Target, a hydrogenase maturation protease from a Chloroflexaceae bacterium: MKLFIAPLVIGVGNALRGDDSAGLLVAQRLQARLPTLHIETASGEGVTLMELWAGAALVWVIDAVSSGAAVGTIHRLDVGTQRIPARFFHYSTHAFGVAEAIEMARVLGNLPPTMIVYGIEGRAYTMGAALSPEVAQAIDQVVVQIEAEITALNAAALTHGIDPA

Starting design, a 65-residue minibinder: MDDEEIKEIMKIIIKIIKAVRKELSPESRSENPDDDEIEYLAMIIDNLTSILKKFLKKFLKREKQ

The predicted pose of the binder on its target:
Amino acid sequence: MKLFIAPLVIGVGNALRGDDSAGLLVAQRLQARLPTLHIETASGEGVTLMELWAGAALVWVIDAVSSGAAVGTIHRLDVGTQRIPARFFHYSTHAFGVAEAIEMARVLGNLPPTMIVYGIEGRAYTMGAALSPEVAQAIDQVVVQIEAEITALNAAALTHGIDPA
Amino acid sequence: MDDEEIKEIMKIIIKIIKAVRKELSPESRSENPDDDEIEYLAMIIDNLTSILKKFLKKFLKREKQ
């Protein structure tokens, strides 16, 4: 599929820490399905995240979360129209992480106009832990959902871009 | 201190964090930093990040009022 829009997908996590790899695996699978897609990976450190999304108009961020919901629960937040609830990410490996970066960018007027955050509820984050089956299933679902969202936006842009004069 | 002054301070702290992080980057150095330099720069980044988070938290509390 040829992209007529400029989506940016940021997979957040740590490949060596079980369910903390969820965002990275979503990004990896999206890259395989959409080879021209702009994919970045990040540890979740917030200043780096703000640098990665600076100037982008359309962004997806995928991260593992621990909010008290059942393992494998998929949270979808449109942060252009919603505020992230206080302490939504109960477990964070960074003092200034994804949530802080989004709120800082909003406060400073630098938040991308369209940003979707996918949070995948995890269980095991220890070094060398295996990926939880519930998280593996959620990764598959998030990949399909993001591809569908990009495809729909791309189709809309194509329709506007080739309207006859 | 008003909202615009707080925002400017947060922007400055972010610039300093970026500058200190660049000093740790292999791209900006001909030689790897020694253990003392790494520890010193990491401590500066940790302190600046803590200050940045405190300013953000203060700003968000003021919005609730």

The target site has a hydrophobic patch (V47, M50, F96, M104, V107, L108) accompanied by glutamates (E45, E51, E100, E103). The binder meets it with two helices, using K7, M10, K11, I14, I17, K18 and R21 on helix 1 and T49, L52, K53, L56 and F59 on helix 2.

All structures and effects here come from computation, not from experiment. Each step edits the best binder so far, called the parent, and is compared with it.

## Step 1: M10->Q

M10, on binder helix 1, rests against target M104. The sequence containing M10->Q is predicted to bind far more loosely. It has no reliably modelled pose, but a likely reason is that a polar amide is costly to bury against methionine.

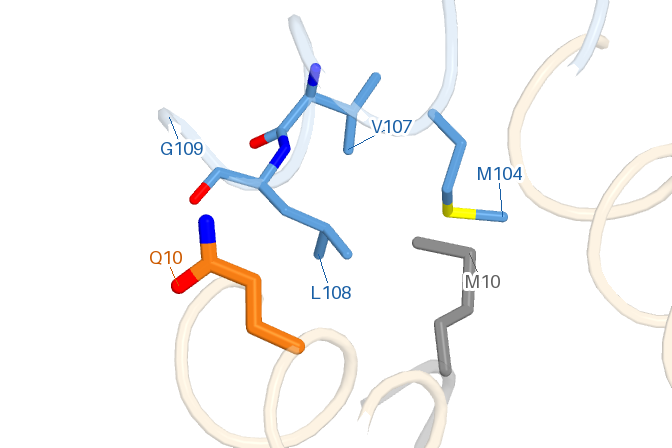
M10->Q laid onto the parent's pose, with the old side chain gray, the new one orange, and target M104, V107 and L108 blue. Dashes in these pictures mark polar contacts in a single prediction; the text goes by what most predictions agree on, which may be fewer bonds.

## Step 2: T49->E

T49, on helix 2, touches target F96. The predicted effect of T49->E is favorable for binding, and this becomes the parent. E49 keeps the F96 contact and reaches target E45, while binder K53 loses its hydrogen bond to the backbone of target A95. The gain comes despite that loss and the close negative charges, perhaps because glutamate suits a helix better than beta-branched threonine, whose side chain forks next to the backbone.

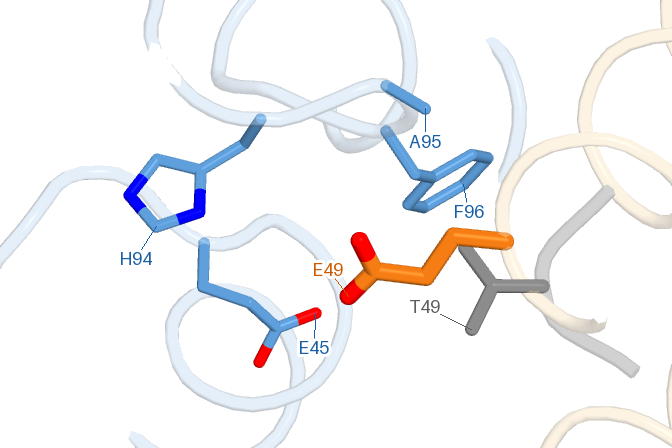
T49->E with target E45, A95 and F96.

## Step 3: M10->A/K11->R/L24->R

On helix 1, M10 contacts target M104, K11 lies against target L108, and L24 has no consistent partner. This binder should bind far less avidly than the parent, by prediction. No dependable pose emerges, and the step alone cannot divide the blame among its edits.

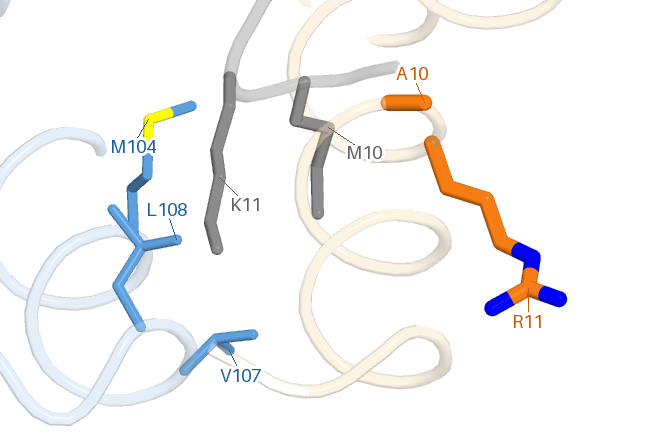
M10->A/K11->R with target M104, V107 and L108.

## Step 4: L24->R

Here L24, which makes no lasting target contact, changes alone. The sequence containing L24->R is predicted to bind about as tightly, so the parent stays. R24 also stays off the target, making it an unlikely sole cause of the loss in step 3.

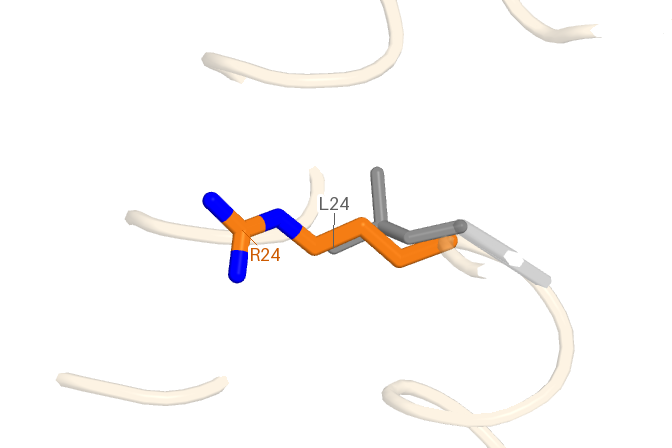
L24->R, with no target residue near enough to draw.

## Step 5: L56->Y

L56, on helix 2, nestles among target E100, E103 and M104. The computed effect of L56->Y is strongly unfavorable. The binder cannot be placed with confidence; the tyrosine ring may be too large for the space leucine fills.

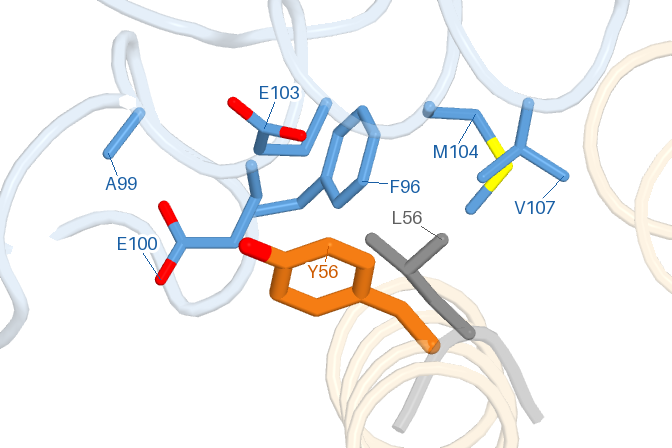
L56->Y with target E100, E103, M104 and V107.

## Step 6: L56->I

The same leucine, against target E100, E103 and M104, now becomes its isomer. The binder with L56->I is expected to bind much less avidly than the parent. I56 retains E103 and M104 but loses E100. Since size and hydrophobicity hardly change, shape probably matters here.

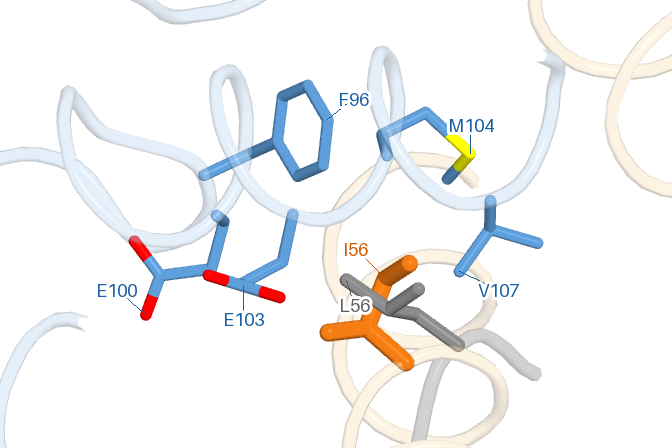
L56->I with target E100, E103 and M104.

## Step 7: E49->P

Binder E49 sits against target E45 and F96. With E49->P, predicted binding is far looser. There is no trustworthy pose to inspect, but proline lacks the backbone NH that helical hydrogen bonding uses and probably distorts helix 2.

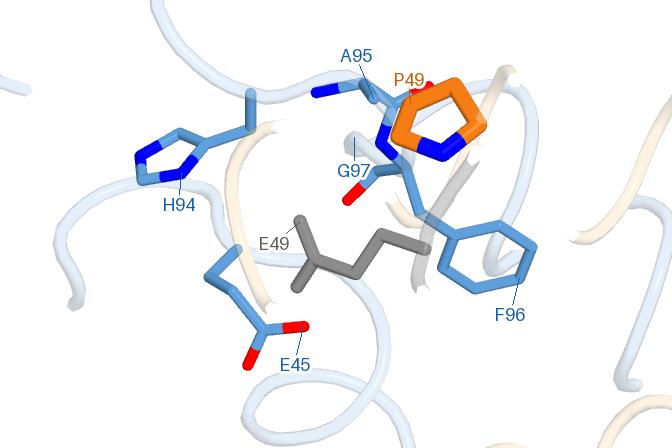
E49->P laid onto the parent's pose, near target E45, A95 and F96.

## Step 8: M10->A

Binder M10, the neighbor of target M104, is shortened on its own. The modelled effect of M10->A is unfavorable for binding. A10 only grazes M104, and binder I14 loses its contact with that residue, suggesting poorer hydrophobic packing. The loss is smaller than in step 3, so alanine alone does not reproduce that result.

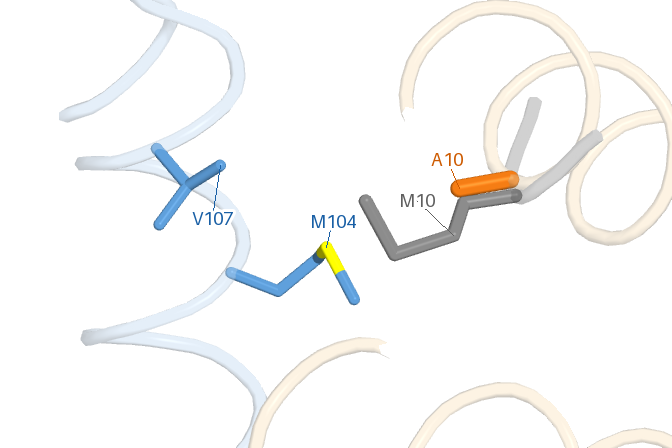
M10->A with target M104 and V107.

## Step 9: K18->M/R21->V/L60->F

In the parent, K18 touches target V47 and forms a salt bridge with E51, R21 pairs with target E45, and L60 on helix 2 brushes target R83 and V107. The variant is expected to bind far less avidly. Its pose is uncertain. Removing positive partners for the target's glutamates is a plausible cause, though no edit is isolated.

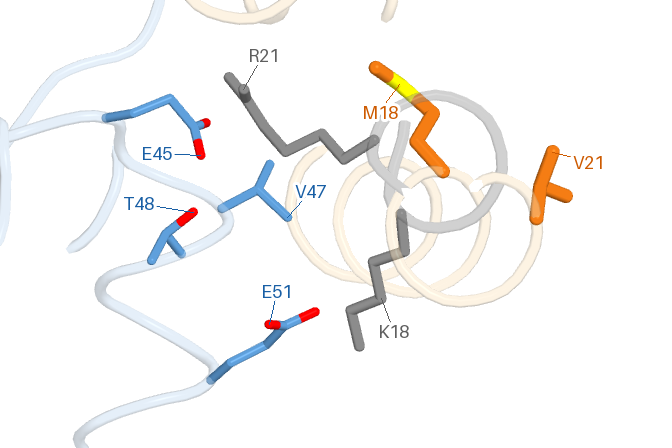
K18->M/R21->V laid onto the parent's pose, near target E45, V47, T48 and E51.

## Step 10: E49->K/L52->E/L56->V

Along helix 2, E49 meets target E45 and F96, L52 meets target F96 and M104, and L56 meets target E100, E103 and M104. The sequence containing these edits is predicted to bind much more loosely. No convincing complex results. A charge buried at 52 or a shorter side chain at 56 could outweigh any attraction between K49 and target E45.

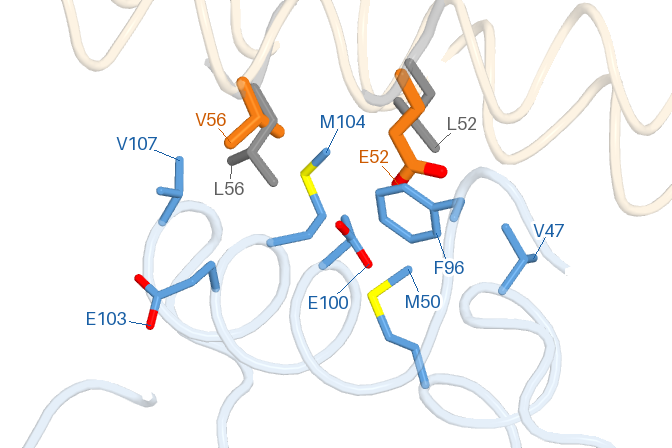
L52->E/L56->V laid onto the parent's pose, near target F96, E100, E103 and M104.

## Step 11: M10->A/E49->D/F55->V

M10 contacts target M104, E49 contacts target E45 and F96, and F55 on helix 2 has no regular target partner. The computed effect is roughly neutral, and the parent is kept. A10 and D49 hold their predecessors' contacts, V55 stays clear, and binder I14 shifts from target M104 to V47. The contacts do not settle why M10->A is tolerated in this company.

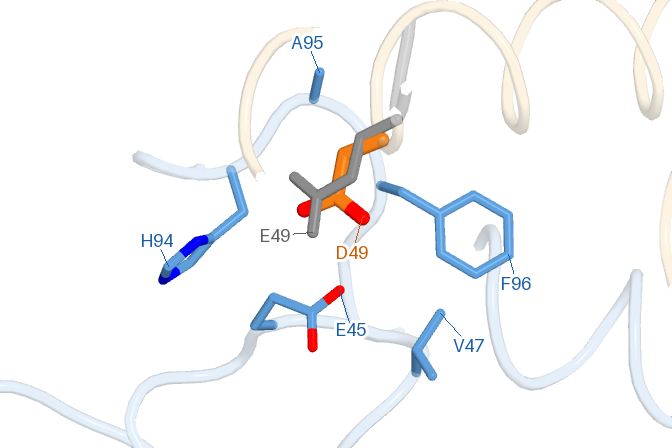
E49->D with target E45, V47 and F96.

## Step 12: E49->N

This edit removes the charge from binder E49, beside target E45 and F96. The binder with E49->N is expected to bind about as avidly as the parent, which stays. N49 keeps F96 but no longer touches E45. Negative charge appears unnecessary here, and relief from repulsion may offset the lost packing.

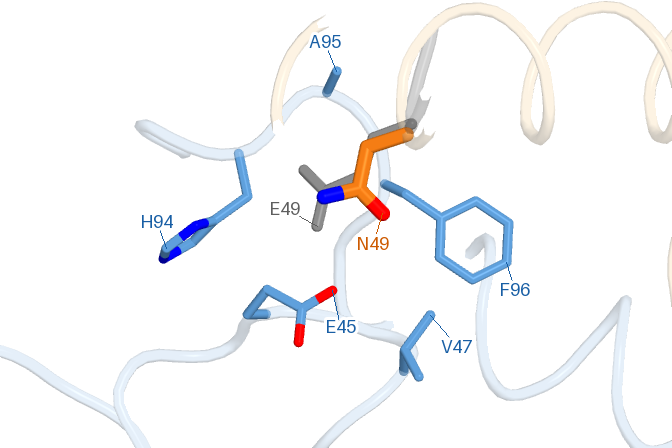
E49->N with target E45, A95 and F96.

## Step 13: I17->L/E49->D/F59->W

I17 on helix 1 touches target V47; on helix 2, E49 touches target E45 and F96, and F59 touches target V107. The edited sequence is predicted to bind more loosely. L17 and W59 keep those partners, and binder I14 gains target V47. D49 holds F96 and remains near the charge of E45 without packing against it. That may hurt, but so may the new shapes at 17 and 59.

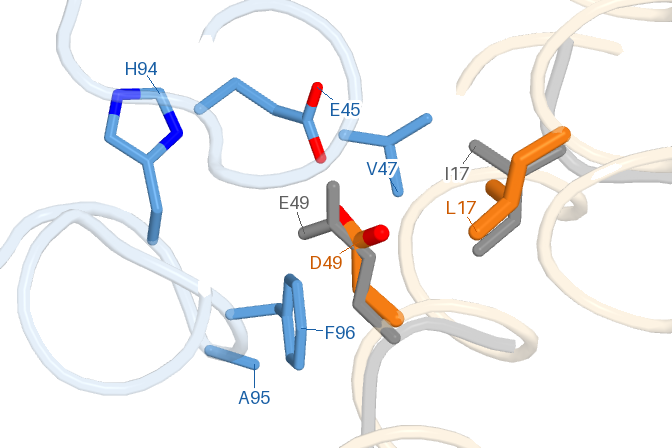
I17->L/E49->D with target E45, V47 and F96.

## Step 14: S50->M

S50, on helix 2, just skims target A95. The predicted effect of S50->M is about neutral, and it is not carried forward. Methionine makes the same glancing contact, so its extra hydrophobic surface probably goes unused.

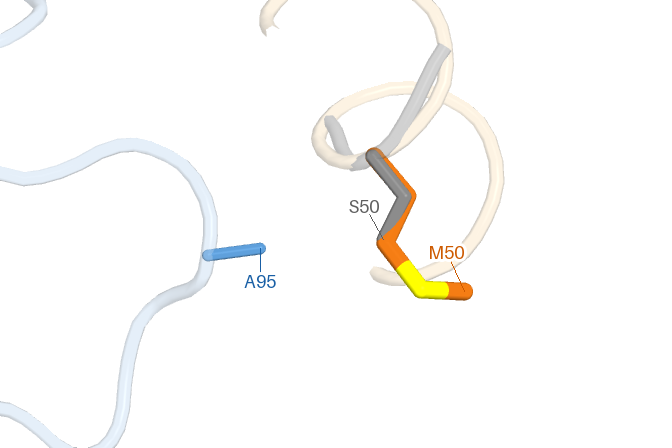
S50->M with target A95.

## Step 15: E49->V

Binder E49, against target E45 and F96, becomes hydrophobic. The binder with E49->V is expected to bind far less avidly than the parent. V49 touches F96 alone, and binder K53 regains its hydrogen bond to target A95. This echoes the original threonine, suggesting that beta branching suits the position poorly and that the hydrogen bond does not compensate.

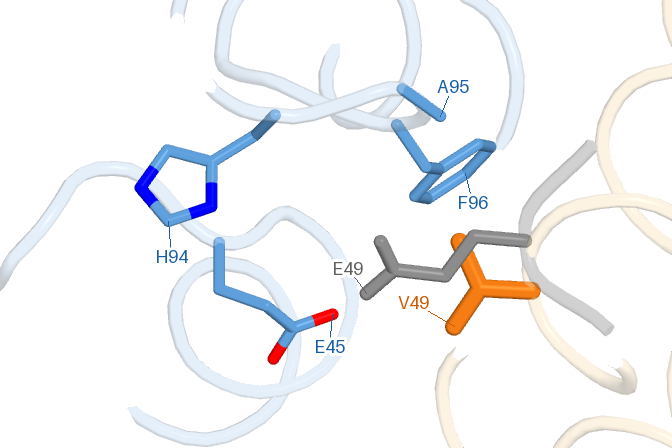
E49->V with target E45, A95 and F96.

## Step 16: L52->F

L52, on helix 2, lies against target F96 and M104. The sequence containing L52->F is predicted to bind far more loosely. Its placement is unresolved, but a rigid ring may crowd a space that fits leucine.

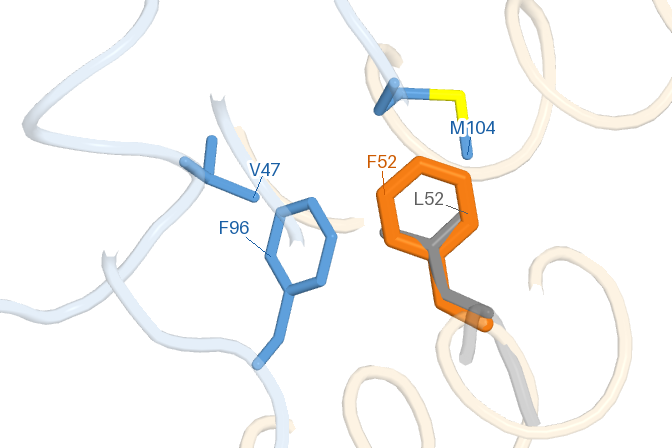
L52->F with target V47, F96 and M104.

## Step 17: K11->T/K18->I/L56->R

K11 contacts target L108, K18 contacts target V47 and pairs with E51, and L56 sits among target E100, E103 and M104. The computed effect is strongly unfavorable. Without a credible pose, the cause is open. Steps 5 and 6 make replacing L56 suspect, even with glutamates nearby to attract arginine, but losing either lysine could contribute.

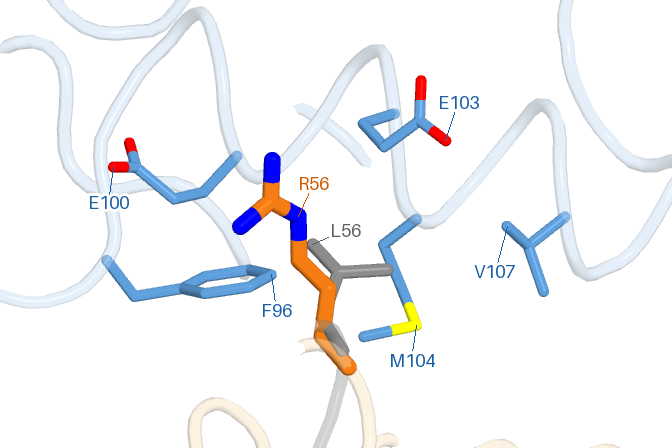
L56->R with target E100, E103 and M104.

## Step 18: D3->L/K11->R/R21->Q

On helix 1, D3 has no stable target contact, K11 leans on target L108, and R21 forms a salt bridge with target E45. This binder is expected to bind more avidly than the parent and replaces it. L3 stays off the target, R11 keeps L108, and Q21 hydrogen bonds to target E45 and T48. A neutral amide may fit this polar spot well, but the gain can only be assigned to the three edits together.

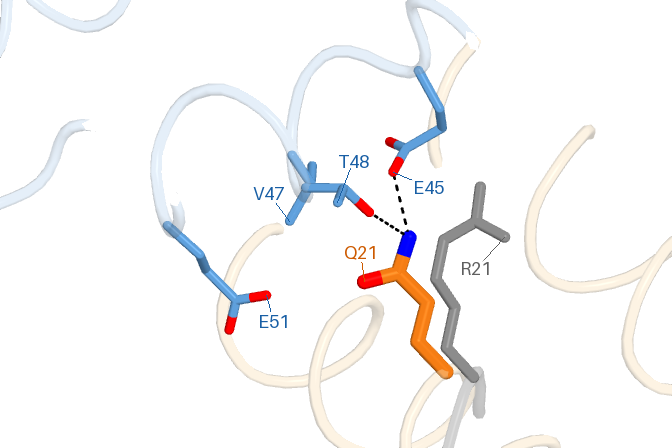
R21->Q with target E45, V47, T48 and E51.

## The final design and what the target wants

The best design carries D3->L/K11->R/R21->Q/T49->E: MDLEEIKEIMRIIIKIIKAVQKELSPESRSENPDDDEIEYLAMIIDNLESILKKFLKKFLKREKQ

It is predicted to bind far better than the start, and its interface is modelled with confidence.

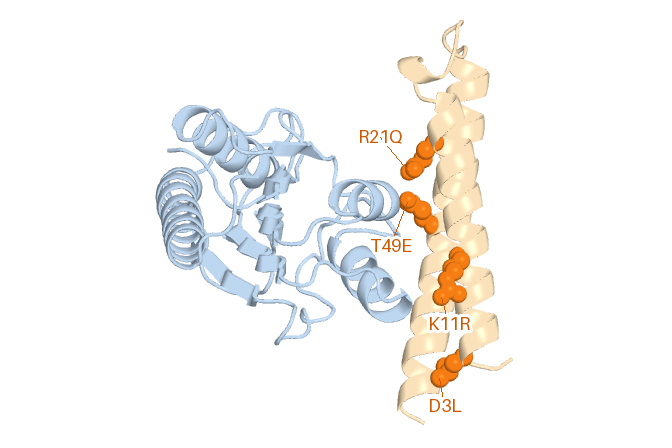
The final complex, with the target pale blue, the binder pale orange, and side chains that differ from the start as orange spheres.

The predictions favor closely fitted hydrophobic side chains around target F96 and M104. That means leucine at binder positions 52 and 56, where every replacement tried fares much worse, and preferably methionine at 10. In the final model, binder I14 covers target M50 and M104, binder I17 covers target V47, and binder K7, R11 and F59 cover the target's V107/L108 end, although none of these is tested alone.

Near the target's glutamates, the favored design uses polar or positive side chains: binder K18 against E51, K53 in a salt bridge with E100, and Q21 hydrogen bonded to E45 and T48. At binder position 49, the predictions favor a polar residue without beta branching that touches target F96, with glutamate and asparagine doing about equally well.

They argue against aromatic rings at 52 or 56, isoleucine at 56, glutamine at 10, and proline or valine at 49. The edits tried at 24 and 50, which have little or no contact with the target, bring no predicted gain.